# Meeting a Strand Edge with Two Helices: A Minibinder for Prephenate Dehydratase

Let me start with a glutamate. It sits on a strand of the target, with a valine on one side and a serine on the other, so an acid and a greasy side chain are close neighbours. A binder that settles here has to satisfy both.

The target is bacterial prephenate dehydratase, possibly just one domain of it, an enzyme on the route to phenylalanine. Everything I show, structures and outcomes alike, is computed; nobody has measured whether any of these designs binds.

Target sequence: MIIAVAGNKGSFSHQAALMYIAAQDVKDVGLLYVLDSEGVFQALEQDKANLGILPIYNPTGGLVEMTLQAMGKHLFTVESSFDMPVSQCLLTLPTVRQDEIRTVVSHQQALVQCQKYLNVQLSDCQLVEYSDTAKAAEDLAAGKLTSTSAVLAPKLCAQLYGLRVVAENVQDDDRNQTHFLVCTSAS

The binder is a 93-residue helical minibinder, and this is the first incumbent.

Starting binder sequence: MKRKLSVKEIVDKLNELFSEFEKNPSLETFQKVVDFARENLSKIEDEEIEERLFKFLLAKFRYVSKYIRDGKLDEKAAESAKKEQDEILKLLR

Here is the predicted structure of the unmutated complex.
């Protein structure tokens, strides 16, 4: 079985696929990472994947525009859907302690979602916007960010990139959930 | 339409558009559903109503798309769509 995922390794979409696999107790599953929701539907139609997992809704951002645009270009079947909690983690290089952090790097939405935590625990840190949370984690591990940088990203990134989890669930709203679709091709 | 639709008008139109999609499955009829949802659901300020409208929309996608593909009614999805519609109407008074 091959599941197409709209997102990078370490993304919330990747985490959602792992959650689905565990819940279904499915074995011998491959993941196909595509750039966006359009890529997921193309993979289904080309028989490169059996299932597609797509984000569709989050209370912070509302409906995911890229997914709706892709849905309008393709016929498909919604097999199931599920909610996944948004959980932001503060990640550093393994040897960096919280009091050594000088910069926090993440997507603007992640920085906003964690504003109370950042203002209380990391009030002296510079906040730097990045294009993507998982990319920020990857680049920290690769030495492309300063060594005293921390990243707000999904916990999965710590395992993938060998980063230290300084704190978990640092988002201000613990009830924030992203809703995902599980789709198959209609044709 | 430029005027702001009521929540009830949105639910009624979604049901109409999904019925058209079911009768004539095509990218065109499906696009009408998606475009209407994009334009109207993002403008809802009440978070609980927005979330329930989304769950209603999702349940409709599941049951209609499975019915078109397989000719089989997904009873849980149909029940979920009705449940969310009923809860929305209660919130409107």
């Amino acid at each position: 079985m091959i599941i197409a995922v709209a997102g990078n390794k370490g993304s919330f979409s990747h985490q959602a696929a792992l959650m689905y696999i565990a819940a279904q107790d499915v074995k011998d599953v491959g993941l196909l990472y595509v750039l966006d929701s359009e890529g997921v539907f193309q993979a289904l139609e080309q028989d490169k994947a059996n299932l597609g997992i797509l984000p569709i809704y989050n209370p912070t951002g509302g409906l995911v525009e890229m997914t709706l645009q892709a849905m309008g270009k393709h016929l498909f079947t919604v097999e199931s859907s599920f909610d996944m909690p948004v959980s932001q983690c503060l990640l550093t290089l393994p040897t960096v302690r919280q009091d050594e952090i000088r910069t926090v790097v993440s997507h603007q939405q992640a920085l906003v979602q964690c504003q109370k935590y950042l203002n209380v625990q990391l009030s002296d840190c510079q906040l730097v916007e990045y294009s993507d949370t998982a990319k920020a984690a990857e680049d920290l591990a690769a030495g492309k960010l300063t060594s005293t940088s921390a990243v707000l990203a999904p916990k999965l990134c710590a395992q993938l990139y060998g980063l230290r989890v300084v704190a978990e669930n640092v988002q201000d709203d613990d009830r924030n959930q992203t809703h995902f679709l599980v789709c198959t091709s209609a044709s | 339409m430029k005027r702001k639709l009521s929540v009830k008008e949105i639910v009624d139109k979604l049901n109409e558009l999904f019925s058209e999609f079911e009768k004539n499955p095509s990218l065109e009829t499906f696009q009408k559903v998606v475009d209407f949802a994009r334009e109207n659901l993002s403008k809802i300020e009440d978070e609980e109503i927005e979330e329930r409208l989304f769950k209603f929309l999702l349940a409709k996608f599941r049951y209609v798309s499975k019915y078109i593909r397989d000719g089989k009614l997904d009873e849980k999805a149909a029940e979920s769509a009705k449940k969310e519609q009923d809860e929305i109407l209660k919130l409107l008074r």

That glutamate is target Glu79. In the starting model, binder Arg69 forms a salt bridge with it, and binder Lys66 hydrogen-bonds to its backbone. Both sit on the binder's helix 3, which runs along target residues 76 to 81 and also reaches Ile56, Tyr57 and His179. Helix 2 covers the target's helical stretch, from Glu65 to Lys73. Each candidate changes the incumbent of the moment, so try to guess each outcome before I give it.

## Arg38→Val

Binder Arg38, on helix 2, lies against target Glu65 and Leu68 and forms a salt bridge with Glu65. The substitution puts a small, uncharged valine there.

Relative to the incumbent, Arg38→Val is predicted to make the binder a poorer binder of the target. The model doesn't place Val38 reliably, so its contacts can't be read. A likely factor is size: valine is much shorter than arginine and has less to offer Glu65 and Leu68. The incumbent stays as it was.

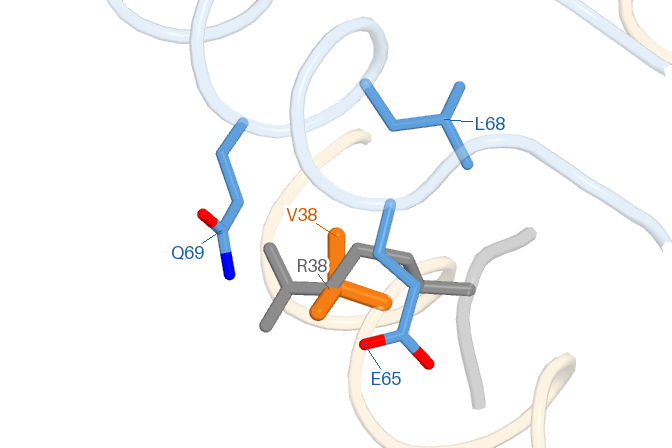
Close-up of Arg38→Val, with the old side chain in gray, the new one in orange and target residues Glu65, Leu68 and Gln69 in blue. Only one of the repeated predictions is pictured each time, with dashes for its possible hydrogen bonds; only those that persist from model to model count as bonds in the text.

## Ser65→Thr

Binder Ser65, on helix 3, touches target Thr77 and hydrogen-bonds to the backbone of Val78. Threonine keeps the hydroxyl and adds a methyl group.

In the predictions, Ser65→Thr appears beneficial to binding. Thr65 keeps both the contact with Thr77 and the hydrogen bond to Val78. The extra methyl probably adds a little nonpolar surface without costing the polar contact. This candidate becomes the incumbent.

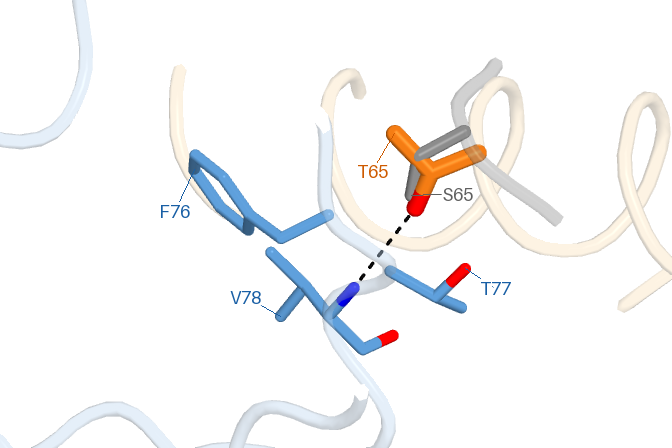
Close-up of Ser65→Thr, with target residues Phe76, Thr77 and Val78.

## Glu51→Lys

Binder Glu51, on helix 3, only grazes target Tyr57 and His179. Lysine reverses its charge.

Versus the incumbent, the candidate is predicted to bind far worse. Lys51 has no dependable position in the model, so there are no new contacts to interpret. One possible reason is that a positive charge suits the neighbourhood of His179 less well than a negative one. The incumbent keeps Glu51.

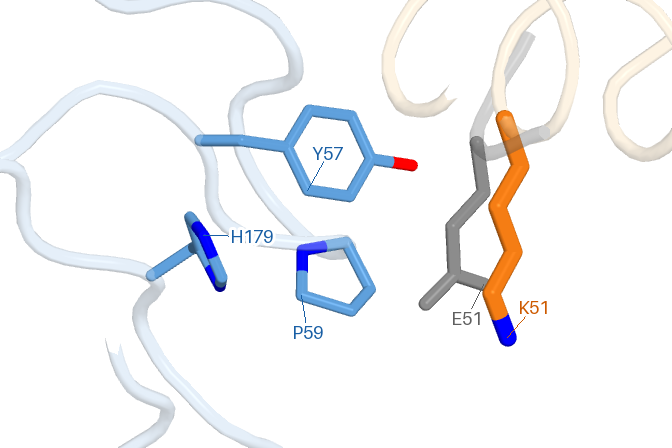
Close-up of Glu51→Lys, with target residues Tyr57, Pro59 and His179.

## Phe54→Arg

Binder Phe54, also on helix 3, fits among target Ile56, Tyr57, Leu63 and His179. The substitution trades an aromatic ring for a long, charged side chain.

The binder bearing Phe54→Arg is predicted to underperform the incumbent by a large margin. Arg54 isn't placed with confidence either. The likely reason is polarity: a charged group is a poor replacement for a ring in such a largely nonpolar, aromatic setting. Phe54 stays.

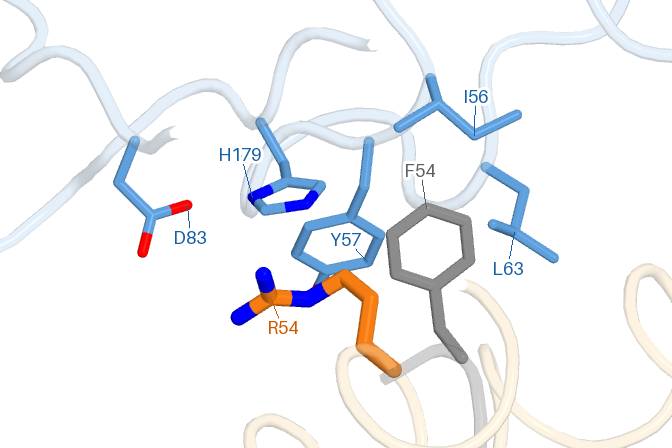
Close-up of Phe54→Arg, with target residues Ile56, Tyr57, Leu63, Asp83 and His179.

## Phe21→Val

Binder Phe21, on helix 1, rests against target Leu75, its only target contact. Valine is nonpolar too, but much smaller.

With Phe21→Val in place, the binder is predicted to outbind the incumbent, and by a large margin. Yet Val21 has no steady contact with the target at all. Elsewhere, binder Phe61 and Thr65 now reach target Phe76, while Arg38 keeps its salt bridge but no longer lies against Glu65. Perhaps the smaller side chain lets the other helices settle better, but the contacts don't prove it. This candidate becomes the incumbent.

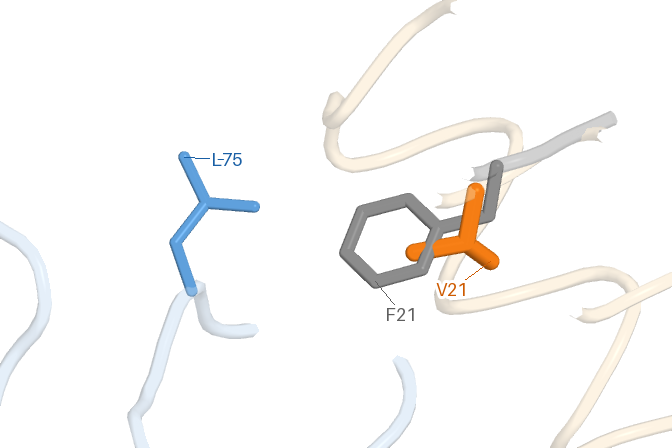
Close-up of Phe21→Val, with target residue Leu75.

## Arg38→Tyr

Back to helix 2, where Arg38 still has its salt bridge with target Glu65 and lies against Leu68 and Gln69. Tyrosine is large but uncharged.

Relative to the incumbent, Arg38→Tyr is predicted to make a poorer binder. Tyr38 touches target Leu63, Glu65 and Leu68, so it isn't short of contacts. Binder Leu27 picks up Lys73, while Thr65 loses Phe76. Losing the charge pairing may contribute, but the contacts alone don't settle it. Arg38 remains in the incumbent.

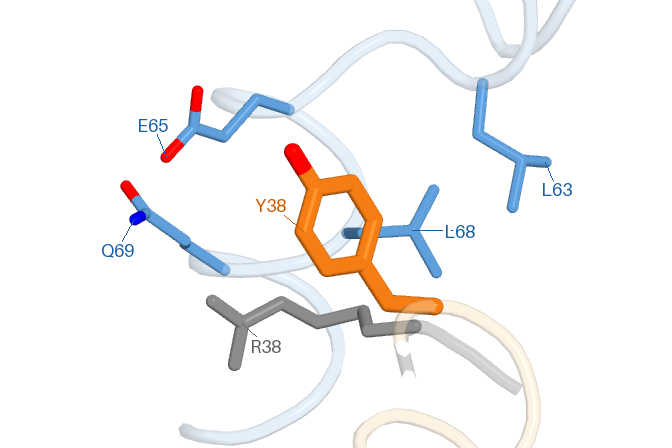
Close-up of Arg38→Tyr, with target residues Leu63, Glu65, Leu68 and Gln69.

## Lys66→Asn

Binder Lys66, on helix 3, lies against target Glu79 and hydrogen-bonds to its backbone. Asparagine is polar, but shorter and neutral.

Lys66→Asn appears strongly detrimental to binding in the predictions. The model gives no trustworthy position for Asn66. The simplest inference is that asparagine lacks the length and positive charge that suit a site beside an acid. The incumbent is unchanged.

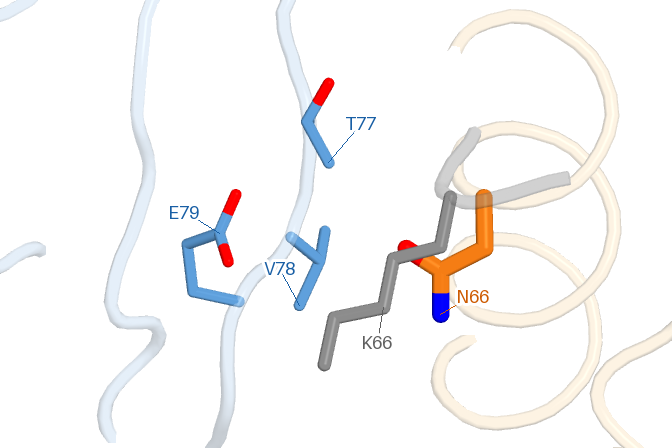
Close-up of Lys66→Asn, with target residues Thr77, Val78 and Glu79.

## Leu57→Val

Binder Leu57 is on helix 3 but has no steady contact with the target. Valine takes away a little bulk.

Versus the incumbent, this candidate is predicted to bind far worse. Val57 doesn't touch the target either, and the one change listed at the interface is that Thr65 loses Phe76. Those contacts don't explain so large a drop. The smaller side chain may disturb packing within the binder itself, but that is a guess. Leu57 stays.

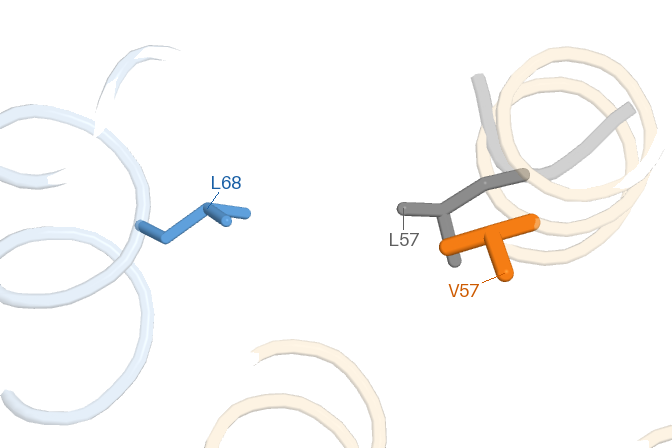
Close-up of Leu57→Val, with target residue Leu68.

## Glu51→Lys, with Val21 in the background

This charge reversal now meets a different incumbent, one that carries Thr65 and Val21. Here Glu51 lies against target Tyr57 and His179 and hydrogen-bonds to His179.

The binder bearing Glu51→Lys is again predicted to fall far short of the incumbent. This time Lys51 can be seen, and it has only a faint contact with Tyr57. The hydrogen bond to His179 is gone, as is Thr65's contact with Phe76. As before, the reversed charge is the likeliest culprit. Glu51 stays.

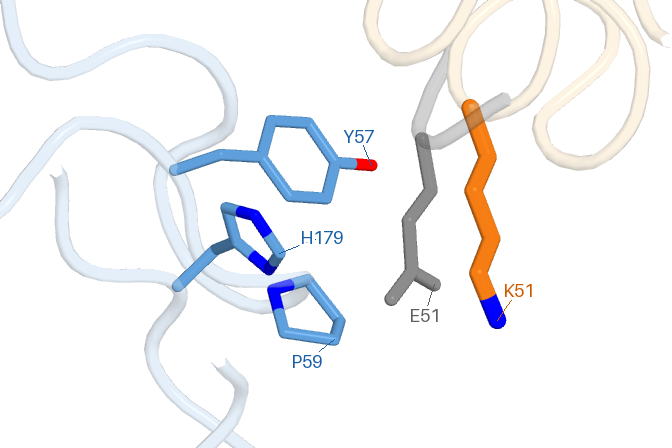
Close-up of Glu51→Lys in the later incumbent, with target residues Tyr57, Pro59 and His179.

## Arg62→Ile

Binder Arg62, on helix 3, lies against target Val78 and Ser80 and hydrogen-bonds to the backbone of Glu79. Isoleucine can't make that hydrogen bond.

With Arg62→Ile in place, the binder is predicted to outbind the incumbent. Ile62 still covers Val78 and Ser80. Nearby, Leu58 gains Ser81 and loses Ile56, and Thr65 loses Phe76. A nonpolar side chain probably suits Val78 well enough to repay the lost hydrogen bond. This candidate becomes the incumbent.

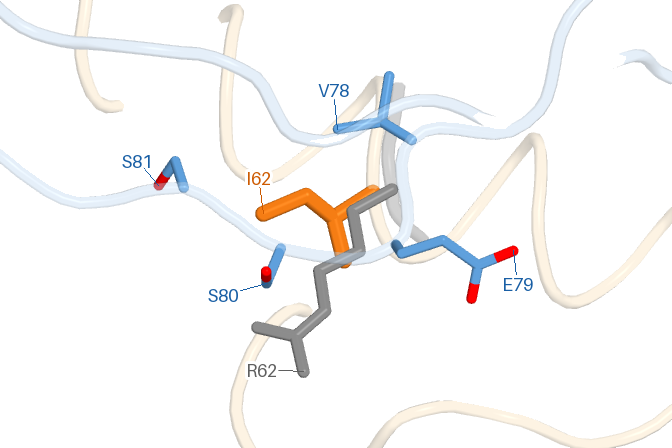
Close-up of Arg62→Ile, with target residues Val78, Glu79, Ser80 and Ser81.

## Arg38→Tyr, with Ile62 in the background

The same tyrosine returns, now alongside Ile62. Arg38 has its salt bridge with target Glu65 and its contact with Leu68.

Relative to the incumbent, Arg38→Tyr is predicted to make an equivalent binder. Tyr38 again touches Leu63, Glu65 and Leu68. Its effect evidently depends on the background, and the contacts don't say why. With no gain predicted, Arg38 is kept.

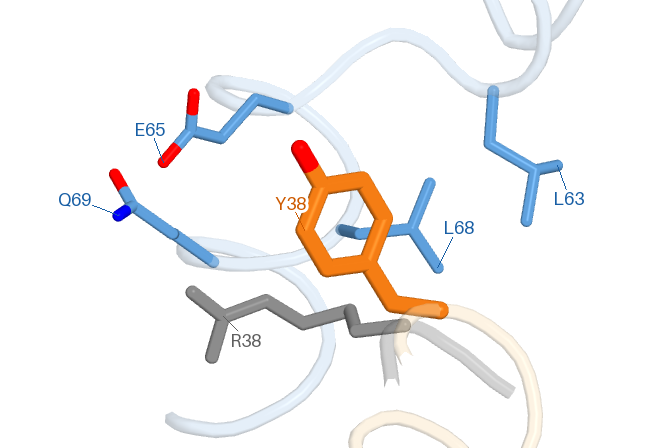
Close-up of Arg38→Tyr in the later incumbent, with target residues Leu63, Glu65, Leu68 and Gln69.

## Ile62→Met

Ile62 lies against target Val78 and Ser80. Methionine is also nonpolar, but longer and more flexible.

Ile62→Met appears inconsequential for predicted binding. Met62 covers the same two target residues, though binder Phe61 loses Val78. Similar polarity and similar contacts fit a similar result. Ile62 stays.

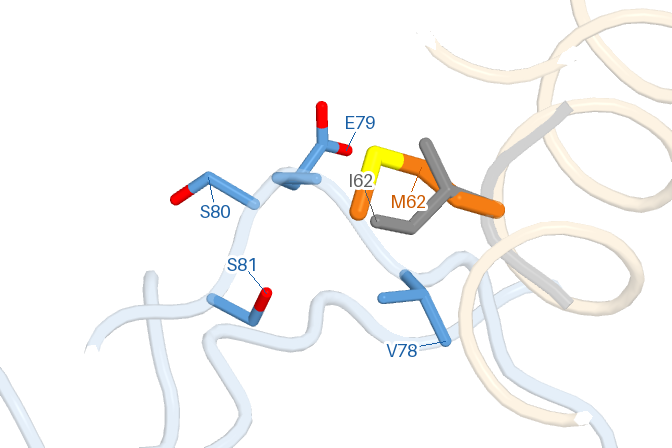
Close-up of Ile62→Met, with target residues Val78, Glu79, Ser80 and Ser81.

## Ser42→Asn

Binder Ser42, near the end of helix 2, has no steady target contact. Asparagine is larger and still polar.

Versus the incumbent, the candidate is predicted to bind about equally well. That is worth a pause, because Asn42 does gain a hydrogen bond to the backbone of target Leu63, and binder Glu50 gains one to Tyr57. Polar groups also hydrogen-bond to water, so a new bond at the interface may bring little net benefit. Ser42 is retained.

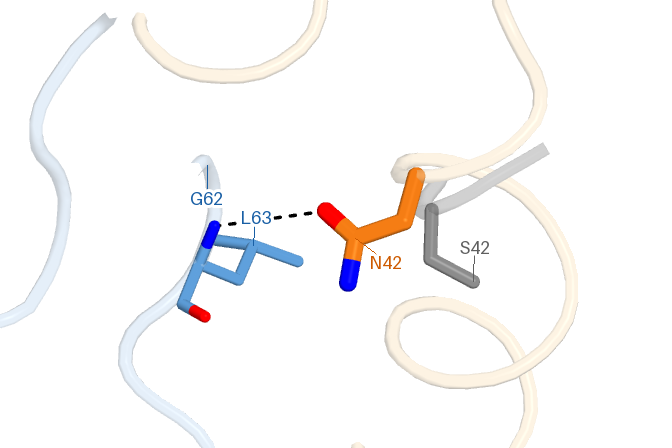
Close-up of Ser42→Asn, with target residues Gly62 and Leu63.

## Leu27→Thr

Binder Leu27, at the start of helix 2, touches target His74 and Leu75. Threonine is smaller and more polar.

The binder bearing Leu27→Thr is predicted to perform much like the incumbent. Thr27 keeps both contacts and adds Lys73. This mixed patch of charged, polar and nonpolar residues seems able to accept either side chain. Leu27 stays.

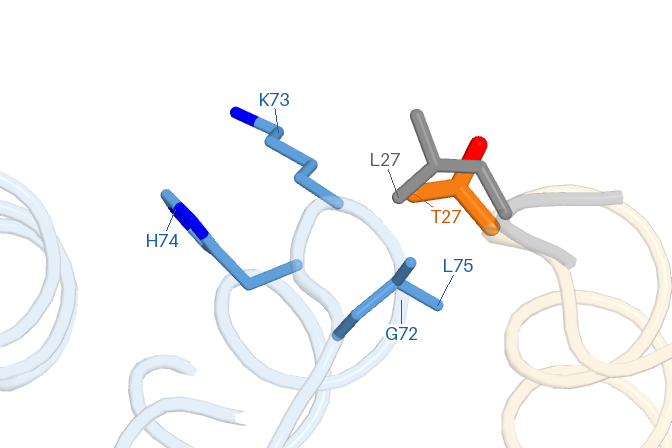
Close-up of Leu27→Thr, with target residues Gly72, Lys73, His74 and Leu75.

## Arg38→Leu

Position 38 once more: Arg38 pairs with target Glu65 and lies against Leu68. Leucine gives up the charge but keeps some bulk.

With Arg38→Leu in place, the binder is predicted to match the incumbent, near enough. Leu38 touches both Glu65 and Leu68, while Phe61 loses Val78. Nonpolar contact with Leu68 may make up for the lost salt bridge. Arg38 stays.

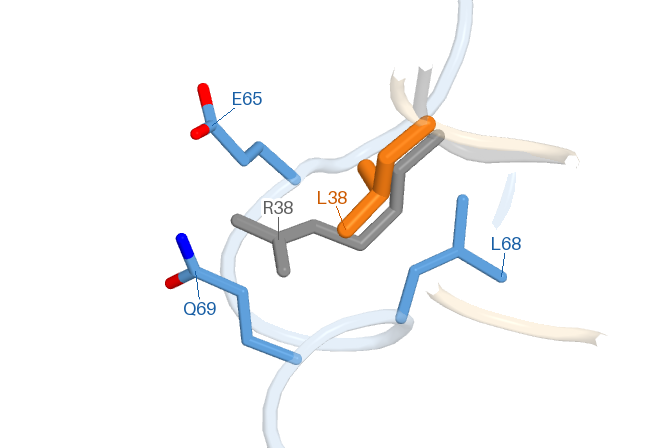
Close-up of Arg38→Leu, with target residues Glu65, Leu68 and Gln69.

## Ser26→Thr

Binder Ser26, in the loop before helix 2, has a marginal contact with target Leu75. Threonine adds one methyl group.

Relative to the incumbent, Ser26→Thr is predicted to give an equivalent binder. Thr26 makes the same slight contact, so there is little here for a methyl to improve. The incumbent keeps Ser26.

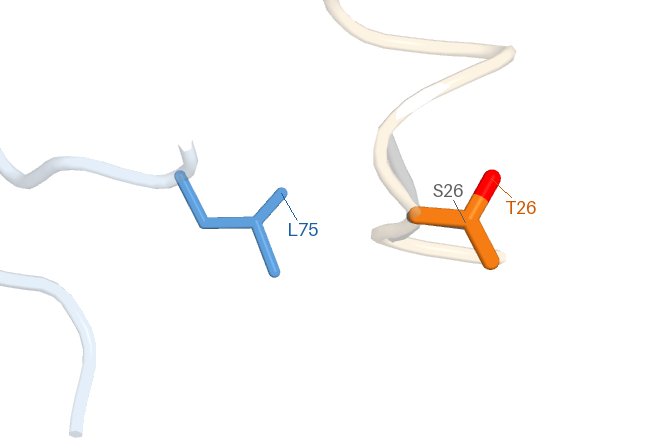
Close-up of Ser26→Thr, with target residue Leu75.

## The design that remains

The overall best is the starting binder with three substitutions: Ser65→Thr, Phe21→Val and Arg62→Ile. It is predicted to bind far better than the start, and its modelled interface is confident.

Final binder sequence: MKRKLSVKEIVDKLNELFSEVEKNPSLETFQKVVDFARENLSKIEDEEIEERLFKFLLAKFIYVTKYIRDGKLDEKAAESAKKEQDEILKLLR

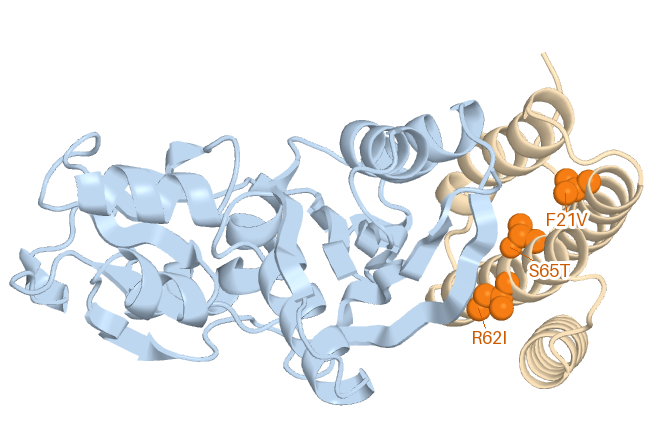
The whole final complex, with the target in pale blue, the binder in pale orange and the side chains that differ from the start as orange spheres.

## What this target wants from a binder

The predictions favor a helix 3 matched closely to the target's strands. Near Ile56, Tyr57, Leu63 and His179, they favor keeping the aromatic ring of Phe54 over a charged arginine. Beside it, position 51 favors an acid: lysine is predicted to be far worse in both backgrounds.

Along the strand from Phe76 to Ser81, the needs alternate. Position 65 favors threonine, which pairs a hydroxyl for the backbone of Val78 with a small methyl. Position 62 favors a nonpolar side chain against Val78, with isoleucine and methionine about equal. Position 66 favors lysine, long and positive beside Glu79, over asparagine. Arg69 also answers Glu79 with a salt bridge, though no substitution tests it.

Helix 2 looks more forgiving. At position 38, arginine, tyrosine and leucine are about equal in the latest background, but tyrosine looks worse in an earlier one and valine looks worse in the first. Bulk seems useful there, while the value of the charge is uncertain. Positions 26, 27 and 42 tolerate the changes tried. Phe30, Val34 and Leu41 make contacts in the model but remain untested.

Two lessons come from residues that barely meet the target, if at all. Position 21 favors valine over a bulkier phenylalanine, even though a contact is lost, and position 57 favors leucine over valine without touching the target. So avoid reversing the charge at 51, placing a charge at 54, or shortening Lys66, and don't judge a substitution by its contact list alone.